# Antibody Fv design against a DUF7736 domain-containing protein

Target, a DUF7736 domain-containing protein from Lactococcus lactis: MTKIANNKLITKRDLAILTAYTGYMFGEFLDFHEYSEELLGHRIFTNEYKNIELTKKLHKCSKQDFLELHEKLIQEAEK

Starting Fv (chains H: and L:, each numbered sequentially; unprefixed residues are the target's): VH: QVQLVQSGAEVKKPGASVKVSCKASGYTFTSLLISWVRQAPGQGLEWMGWIDPSNGNTNYAQKLQGRVTMTTDTSTSTAYMELRSLRSDDTAVYYCAREDKETRTAFALWGRGTLVTVSS VL: DIQMTQSPSSVSASVGDRVTITCRASQGIISELAWYQQKPGKAPKLLIYAASRLQSGVPSRFSGSGSGTDFTLTISSLQPEDFATYYCQQYYTSTFTFGGGTKVEIK

Co-folded model of the target and the binder:
């Protein structure tokens, strides 16, 4: 588990992207919940996060955001 | 300023239908679910269903499946609940209620209620 | 659907009393539970959300506790304006459900 040490670079949304892509909680549930609803375009109820099909969809749909975040973090680390 | 304004009381005969309106103001209508909750005289609260104004998706209480239709008109920021094949035990006050925006909790905002009386 | 069971169905109490109302879910709902107060002829008013968080404008004598299946609403010192019926409600699933209500009567 790599720490996210540069906190002025990491937003609540960035942590939500990491959570949606990896399935591990990186921040607050409400931020992840908000991102997930934005990403999928509909209301999500808390019990749905137990459903593997939702988890798979969150992983798939967040991939582009995750790749952009990863590139952002690499660029900042090389400064 | 944020409010839900419901249509007026109605008297219906058994077998008829009723359509209650709920006009929202003071917030982005499409951003939050609208639920309908009814309360028969002297009884508790009964959740009837919700509608998502952003996409028209609905979910109805199991005992009302087939008799209820919830719709919205986004151009007027109004939600509607239609209950068909009315019977005397449908006599109740019908509320619309909205979920809380920031916490996605249950119902922070309620209409005043619409009395629907079903009698022969 | 998740059934919500409230007890007691009614309670008679004096001003100043501590009143405790319970709510039990038929399956675990984590802390996705709200409490409402309803006075005769009025719409319900949200008191507590997320099992224990006080809604803005609600007096601090109201508190909520519990998680999982067992939840409690407490009024620490009952006031005359607290005469009302109280409802719990789960929002964990897409089919919201209310408890049967608890009527609090002032002696």
């Amino acid at each position: 588990m790599t720490k996210i040490a540069n906190n002025k670079l990491i937003t609540k949304r960035d942590l939500a992207i990491l959570t949606a892509y990896t399935g591990y909680m990186f921040g607050e549930f409400l931020d992840f919940h908000e991102y997930s609803e934005e990403l999928l375009g509909h209301r999500i109820f808390t019990n749905e996060y137990k459903n593997i099909e939702l988890t798979k969809k969150l992983h798939k749909c967040s991939k582009q955001d995750f790749l952009e975040l990863h590139e952002k973090l690499i660029q900042e680390a090389e400064k | 300023q944020v409010q839900l304004v419901q249509s007026g009381a109605e008297v219906k005969k058994p077998g008829a239908s009723v359509k209650v309106s709920c006009k929202a103001s003071g917030y982005t209508f499409t951003s939050l679910l609208i639920s309908w909750v009814r309360q028969a005289p002297g009884q508790g609260l009964e959740w009837m269903g919700w509608i998502d104004p952003s996409n028209g998706n609905t979910n109805y209480a199991q005992k009302l499946q087939g008799r209820v239709t919830m719709t919205t008109d986004t151009s007027t920021s109004t939600a509607y609940m239609e209950l068909r094949s009315l019977r005397s035990d449908d006599t109740a006050v019908y509320y619309c209620a909205r979920e809380d925006k920031e916490t996605r909790t249950a119902f922070a905002l309620w209409g005043r209620g619409t009395l629907v009386t079903v009698s022969s | 659907d998740i059934q919500m069971t409230q007890s007691p169905s009614s309670v008679s109490a004096s001003v100043g009393d501590r009143v405790t109302i319970t709510c039990r879910a038929s399956q675990g709902i984590i802390s996705e539970l709200a409490w409402y107060q309803q006075k005769p002829g009025k719409a319900p008013k949200l008191l507590i959300y997320a099992a224990s968080r006080l809604q803005s404008g609600v007096p601090s004598r109201f508190s909520g506790s519990g998680s999982g299946t067992d939840f409690t609403l407490t009024i620490s010192s009952l006031q005359p304006e607290d005469f009302a019926t109280y409802y719990c409600q789960q929002y964990y699933t897409s089919t919201f459900t209310f408890g049967g209500g608890t009527k609090v009567e002032i002696k």

All structures and outcomes here were computed, so every statement about binding is a prediction rather than a measurement.

Trial 1. H:R104Q with L:Y91F and L:Y92W scored far below the starting template. H:Arg104 in CDR-H3 had formed a salt bridge with Glu37. L:Tyr92 in CDR-L3 had packed against Thr46 and Asn47, made backbone hydrogen bonds with both, and hydrogen-bonded to Lys50, while L:Tyr91 had no steady contact. The variant could not be placed reliably, perhaps because it gave up a charge and a hydroxyl at two separate contact points.

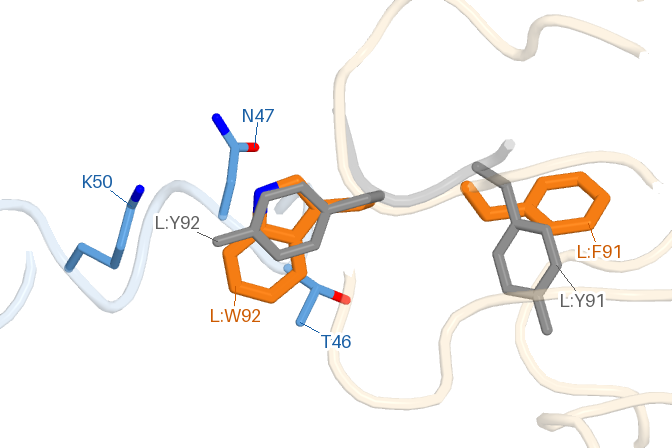
L:Y92W and L:Y91F near Thr46, Asn47 and Lys50, with old side chains gray, new ones orange and target residues blue. The close-ups each come from a single predicted structure, whose polar contacts are dashed; some don't hold up in repeat predictions, and the text doesn't count them.

Trial 2. H:T103I, H:R104H, L:Y92W and L:S94Y were predicted to destabilize the complex severely. H:Thr103 had only grazed Leu30, but L:Ser94 had packed against Phe45, where a tyrosine may have been too bulky. Histidine also lacked the reach of H:Arg104. No dependable pose emerged to distinguish these explanations.

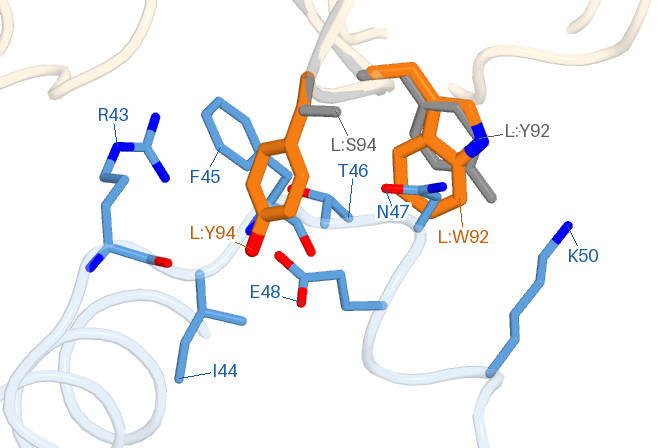
L:Y92W and L:S94Y, overlaid on the template's pose, near Phe45, Thr46, Asn47 and Lys50.

Trial 3. The pair H:D52N and L:Y92E scored below the template. H:Asp52 in CDR-H2 had no steady partner, so suspicion fell on L:Glu92, which could not supply a ring to cover Thr46 and Asn47. The binding mode was too uncertain to confirm this.

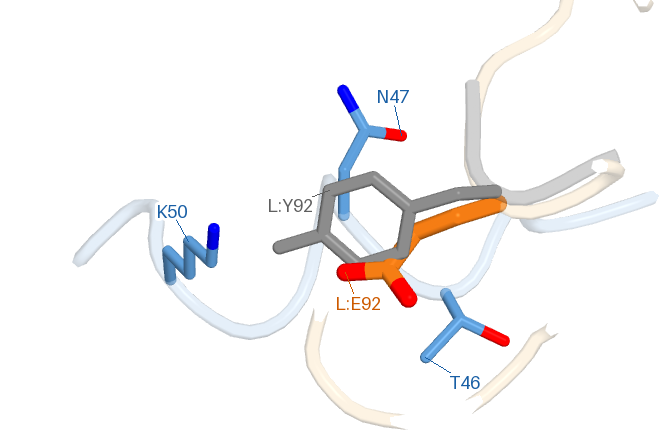
L:Y92E near Thr46, Asn47 and Lys50.

Trial 4. With L:Y92R and L:S94L, the design fell far below the template and had no well-defined pose. Arginine may have brought an unwelcome positive charge toward Lys50, and leucine may have crowded Phe45 where serine had fitted.

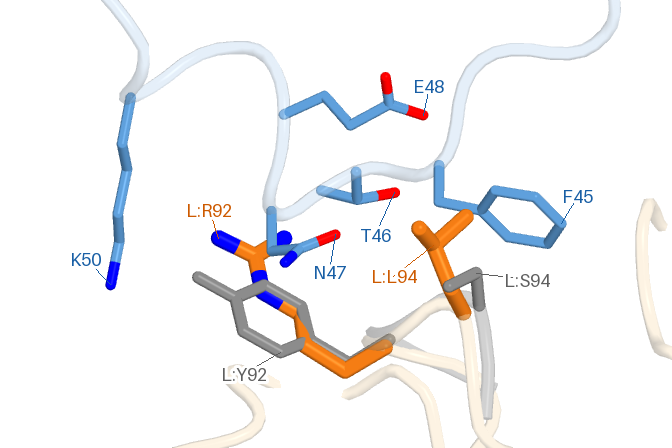
L:Y92R and L:S94L, overlaid on the template's pose, near Phe45, Thr46, Asn47 and Lys50.

Trial 5. Combining H:W50D, H:D52Y and L:T93L gave a large predicted destabilization. H:Trp50 in CDR-H2 had packed against Phe45, and L:Thr93 against Asn47. The variant's placement was unreliable, but trading an indole for a carboxylate beside a phenyl ring seemed the likeliest cost.

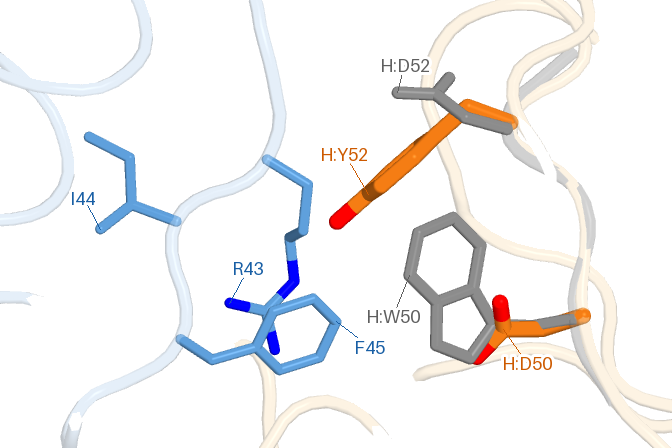
H:W50D and H:D52Y, overlaid on the template's pose, near Arg43, Ile44 and Phe45.

Trial 6. H:R104F, L:I30R and L:Y92R together scored far below the template. Phenylalanine could not pair with Glu37, and the new arginines replaced both the L:Tyr92 ring and a CDR-L1 isoleucine that had brushed Thr46. With no trustworthy model of the complex, the loss could not be apportioned.

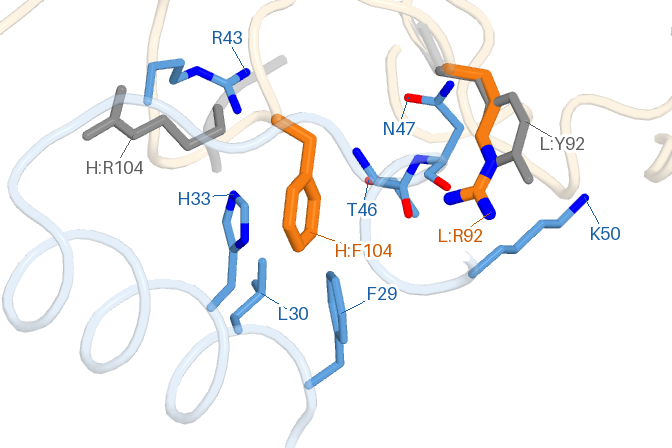
L:Y92R and H:R104F, overlaid on the template's pose, near Leu30, His33, Arg43, Thr46 and Lys50.

Trial 7. H:E99K, L:I30V and L:E32P were predicted to destabilize the complex greatly. H:Glu99 in CDR-H3 had formed a salt bridge with Arg43, which lysine would be expected to repel. L:Glu32 in CDR-L1 had packed against Thr46 and hydrogen-bonded to it, and proline has no polar side chain to do the same. Either change could explain the lack of a settled pose.

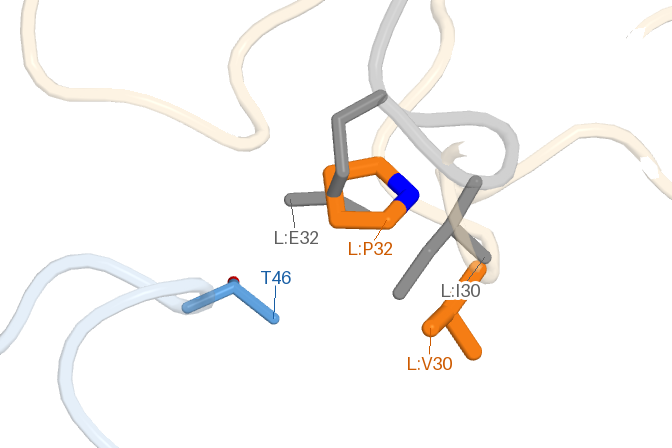
L:E32P and L:I30V near Thr46.

Trial 8. A variant carrying L:Y92R and L:S94D scored far below the template, without a credible binding mode. Aspartate would have set a charge against Phe45. Since both acid and leucine at L:94 had now fared badly alongside L:Arg92, the shared loss of tyrosine was the simplest explanation, though not a proven one.

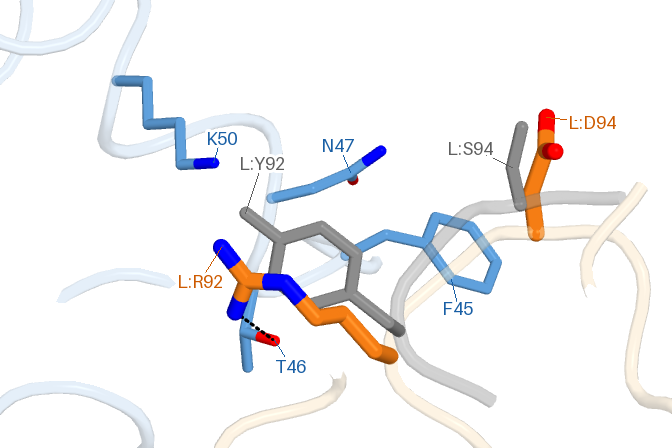
L:Y92R and L:S94D near Phe45, Thr46, Asn47 and Lys50.

Trial 9. H:D100G, H:T105A and L:S94A scored above the template and were carried forward. L:Ala94 kept the packing on Phe45, with a nonpolar methyl that plausibly suited the ring. In CDR-H3, H:Ala105 lightly touched Arg43 and Phe45 where threonine had made no steady contact, while H:100 remained without a partner. H:Arg104 gained packing on Leu30. Smaller side chains may have let the loops settle closer, but no single mutation could be credited.

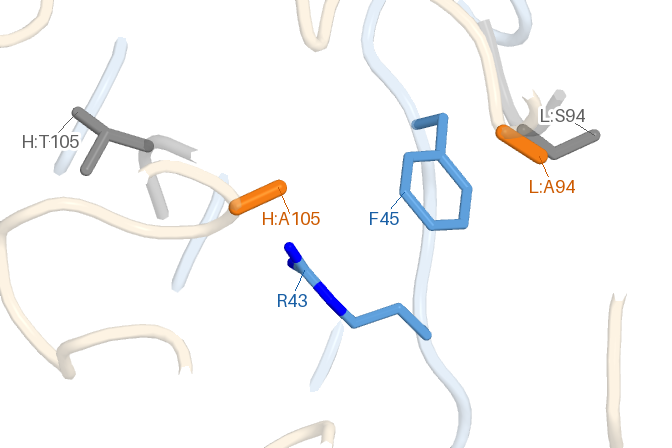
L:S94A and H:T105A near Arg43 and Phe45.

Trial 10. H:L33H, H:R104A and L:F96M were predicted to destabilize the complex relative to the new template. H:His33 in CDR-H1 still packed on Arg43 and Phe45, and L:Met96 in CDR-L3 on Phe45. The clearest change was at H:104, where alanine lost the Glu37 salt bridge and the packing on Leu30 and His33. Its new backbone hydrogen bond to Arg43, and closer packing of H:Ala105 on that residue, apparently did not compensate.

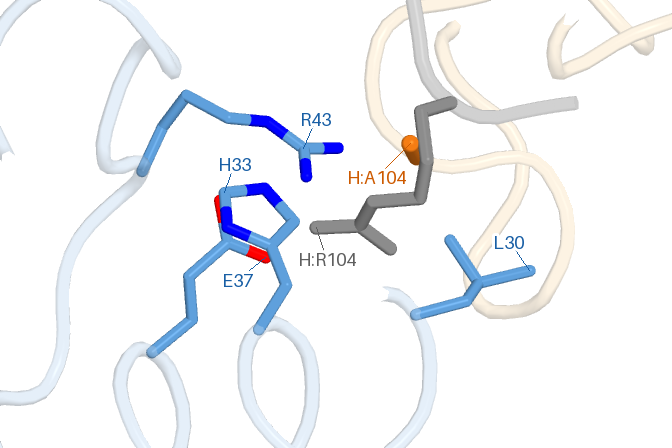
H:R104A near Leu30, His33, Glu37 and Arg43.

Trial 11. The set H:W50M, H:R104E, H:A105M and L:Y92N came out far below the template. It removed the aromatic rings facing Phe45 and Thr46, reversed the charge facing Glu37, and enlarged the small residue near Arg43. Any of these might have contributed, and the variant could not be positioned with confidence.

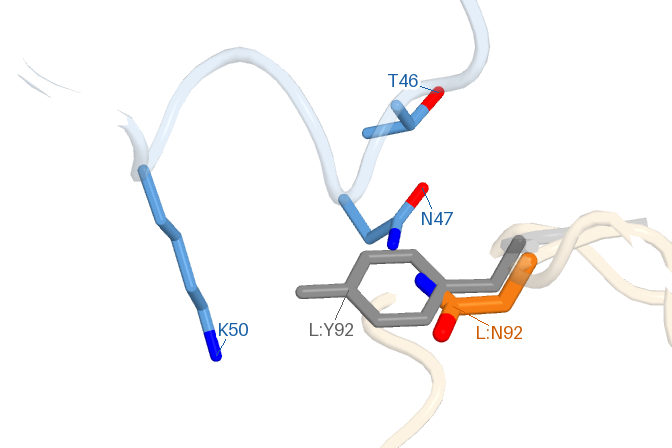
L:Y92N, overlaid on the template's pose, near Thr46, Asn47 and Lys50.

Trial 12. L:E32T, L:R53P and L:Y92W scored below the template. L:Trp92 packed on Thr46, Asn47 and Lys50 and kept the backbone hydrogen bond to Asn47, but lost those to the Thr46 backbone and to Lys50. L:Thr32 packed on Thr46 without hydrogen-bonding, and L:Pro53 in CDR-L2 dropped a slight contact with Glu28. H:Lys101 gained a salt bridge with Glu34. Tryptophan could therefore be accommodated, but the lost hydrogen bonds probably outweighed the gains.

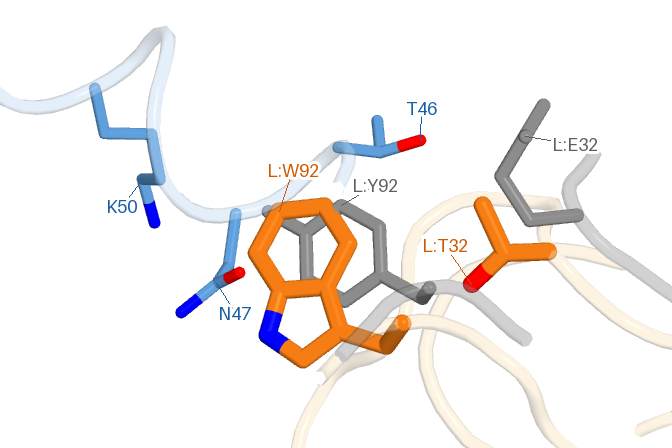
L:Y92W and L:E32T near Thr46, Asn47 and Lys50.

Trial 13. H:S54R, H:E99D, L:R53S and L:T95S were predicted to stabilize the complex, and this variant became the template. H:Asp99 kept the Arg43 salt bridge with a shorter side chain, and H:Arg54 in CDR-H2 just reached Gly41. L:Ser53 gave up the marginal Glu28 contact, and L:95 had no steady contact before or after. These small differences did not explain the gain.

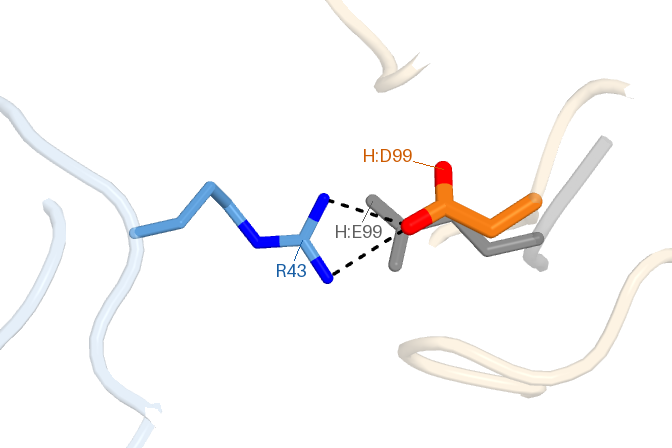
H:E99D near Arg43.

Trial 14. Introducing H:L33E, H:R54V and L:A94V dropped the design far below the template and left its pose unresolved. H:Leu33 had packed on Arg43 and Phe45, so glutamate may have buried a charge at a spot suited to hydrocarbon. Branched L:Val94 may have crowded Phe45, while H:Arg54 had only its faint Gly41 contact to lose.

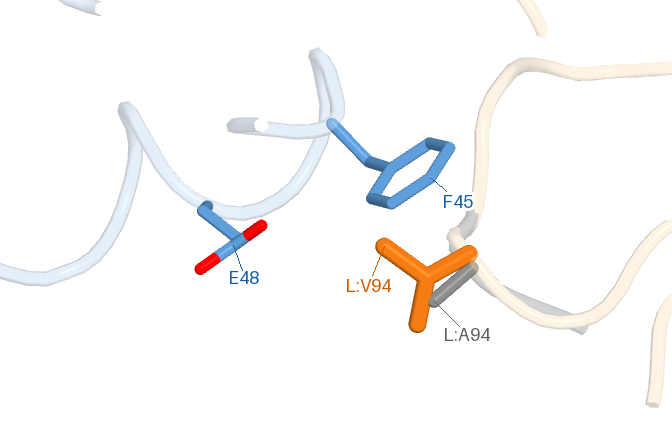
L:A94V, overlaid on the template's pose, near Phe45 and Glu48.

Trial 15. H:D99E with L:E32D scored about level with the template and was not kept. H:Glu99 bridged to Arg43 as aspartate had, and L:Asp32 retained the hydrogen bond to Thr46 while losing the packing. Unless two effects cancelled, the carboxylate seemed to matter more than its reach at both positions.

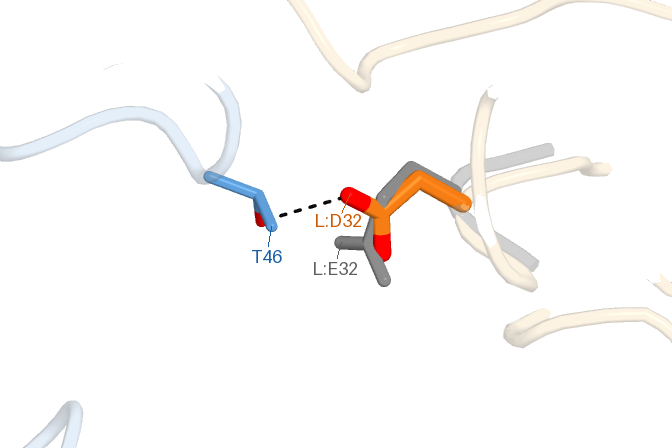
L:E32D near Thr46.

Trial 16. Pairing H:D52E with L:E32D lifted the design above the template, which it replaced. H:Asp52 had only skimmed Arg43, whereas the longer glutamate packed on His42 and Arg43 and hydrogen-bonded to the Arg43 backbone. L:Asp32 again kept only its hydrogen bond to Thr46. Because that mutation had appeared in the neutral pair of trial 15, H:Glu52 was the likelier source of the gain, although it was not tested alone.

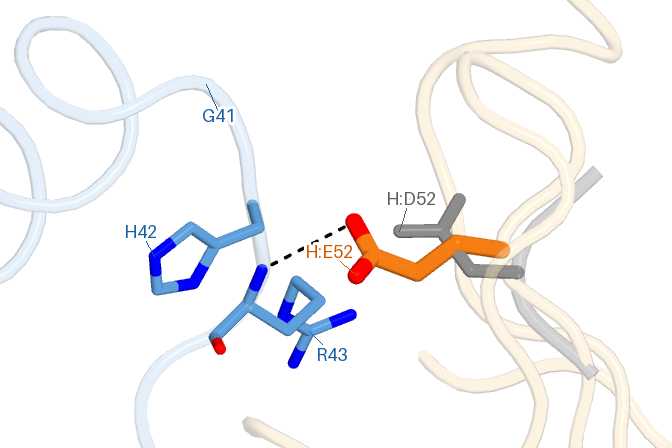
H:D52E near Gly41, His42 and Arg43.

Trial 17. H:L33E, L:Y92D and L:T93Y were predicted to destabilize the complex sharply, and gave no convincing pose. Acids replaced the leucine packed on Arg43 and the tyrosine covering Thr46 and Asn47, and a bulky ring replaced the threonine against Asn47. Although Arg43 and Lys50 lay nearby, opposite charge was apparently no substitute for fit.

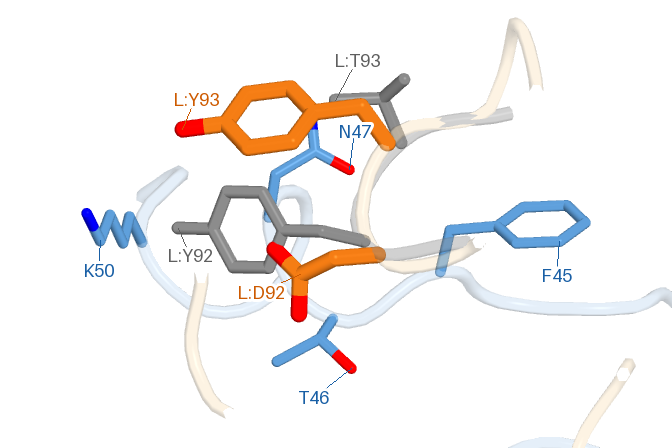
L:Y92D and L:T93Y, overlaid on the template's pose, near Phe45, Thr46, Asn47 and Lys50.

The best design was that of trial 16, which scored far above the start and had a confidently predicted interface. It carried H:D52E, H:S54R, H:E99D, H:D100G, H:T105A, L:E32D, L:R53S, L:S94A and L:T95S.

Final sequence: VH: QVQLVQSGAEVKKPGASVKVSCKASGYTFTSLLISWVRQAPGQGLEWMGWIEPRNGNTNYAQKLQGRVTMTTDTSTSTAYMELRSLRSDDTAVYYCARDGKETRAAFALWGRGTLVTVSS VL: DIQMTQSPSSVSASVGDRVTITCRASQGIISDLAWYQQKPGKAPKLLIYAASSLQSGVPSRFSGSGSGTDFTLTISSLQPEDFATYYCQQYYTASFTFGGGTKVEIK

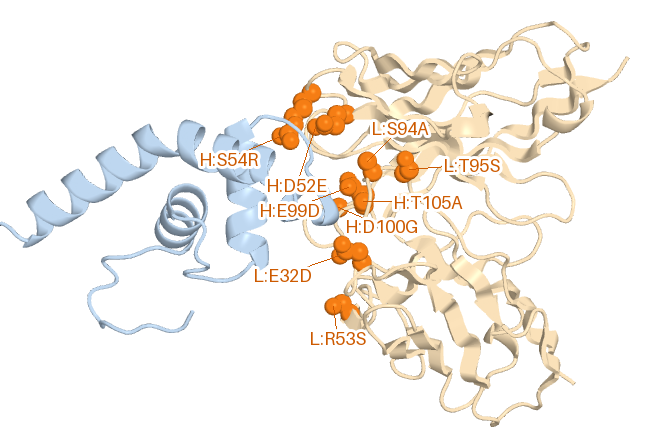
The final complex, with the target pale blue, the binder pale orange and side chains that differ from the start as orange spheres.

The predictions favored a binder built around the target's stretch from Gly41 to Lys50. Phe45 was best served by the rings of H:Trp50 and L:Phe96, with a small residue such as alanine at L:94. Arg43 suited an acid at H:99, leucine at H:33, and a glutamate at H:52 long enough to reach its backbone, while H:Asn55 bonded to the Gly41 backbone. Thr46, Asn47 and Lys50 favored tyrosine at L:92, which combined packing with hydrogen bonds, supported by L:Thr93 and an acid at L:32. On the neighboring helix, H:Lys101 paired with Glu34 and H:Arg104 packed on Leu30 and His33. That arginine ended up hydrogen-bonded to Thr46 instead of paired with Glu37, so its length may have mattered as much as its charge.

The predictions disfavored replacing L:Tyr92, H:Arg104 or H:Trp50, enlarging L:93 or L:94, and placing an acid at H:33 or a base at H:99. Each of these was tried only alongside other mutations, so the warnings remain inferences. The gains came from variants that preserved the aromatic and charged anchors and adjusted the residues around them.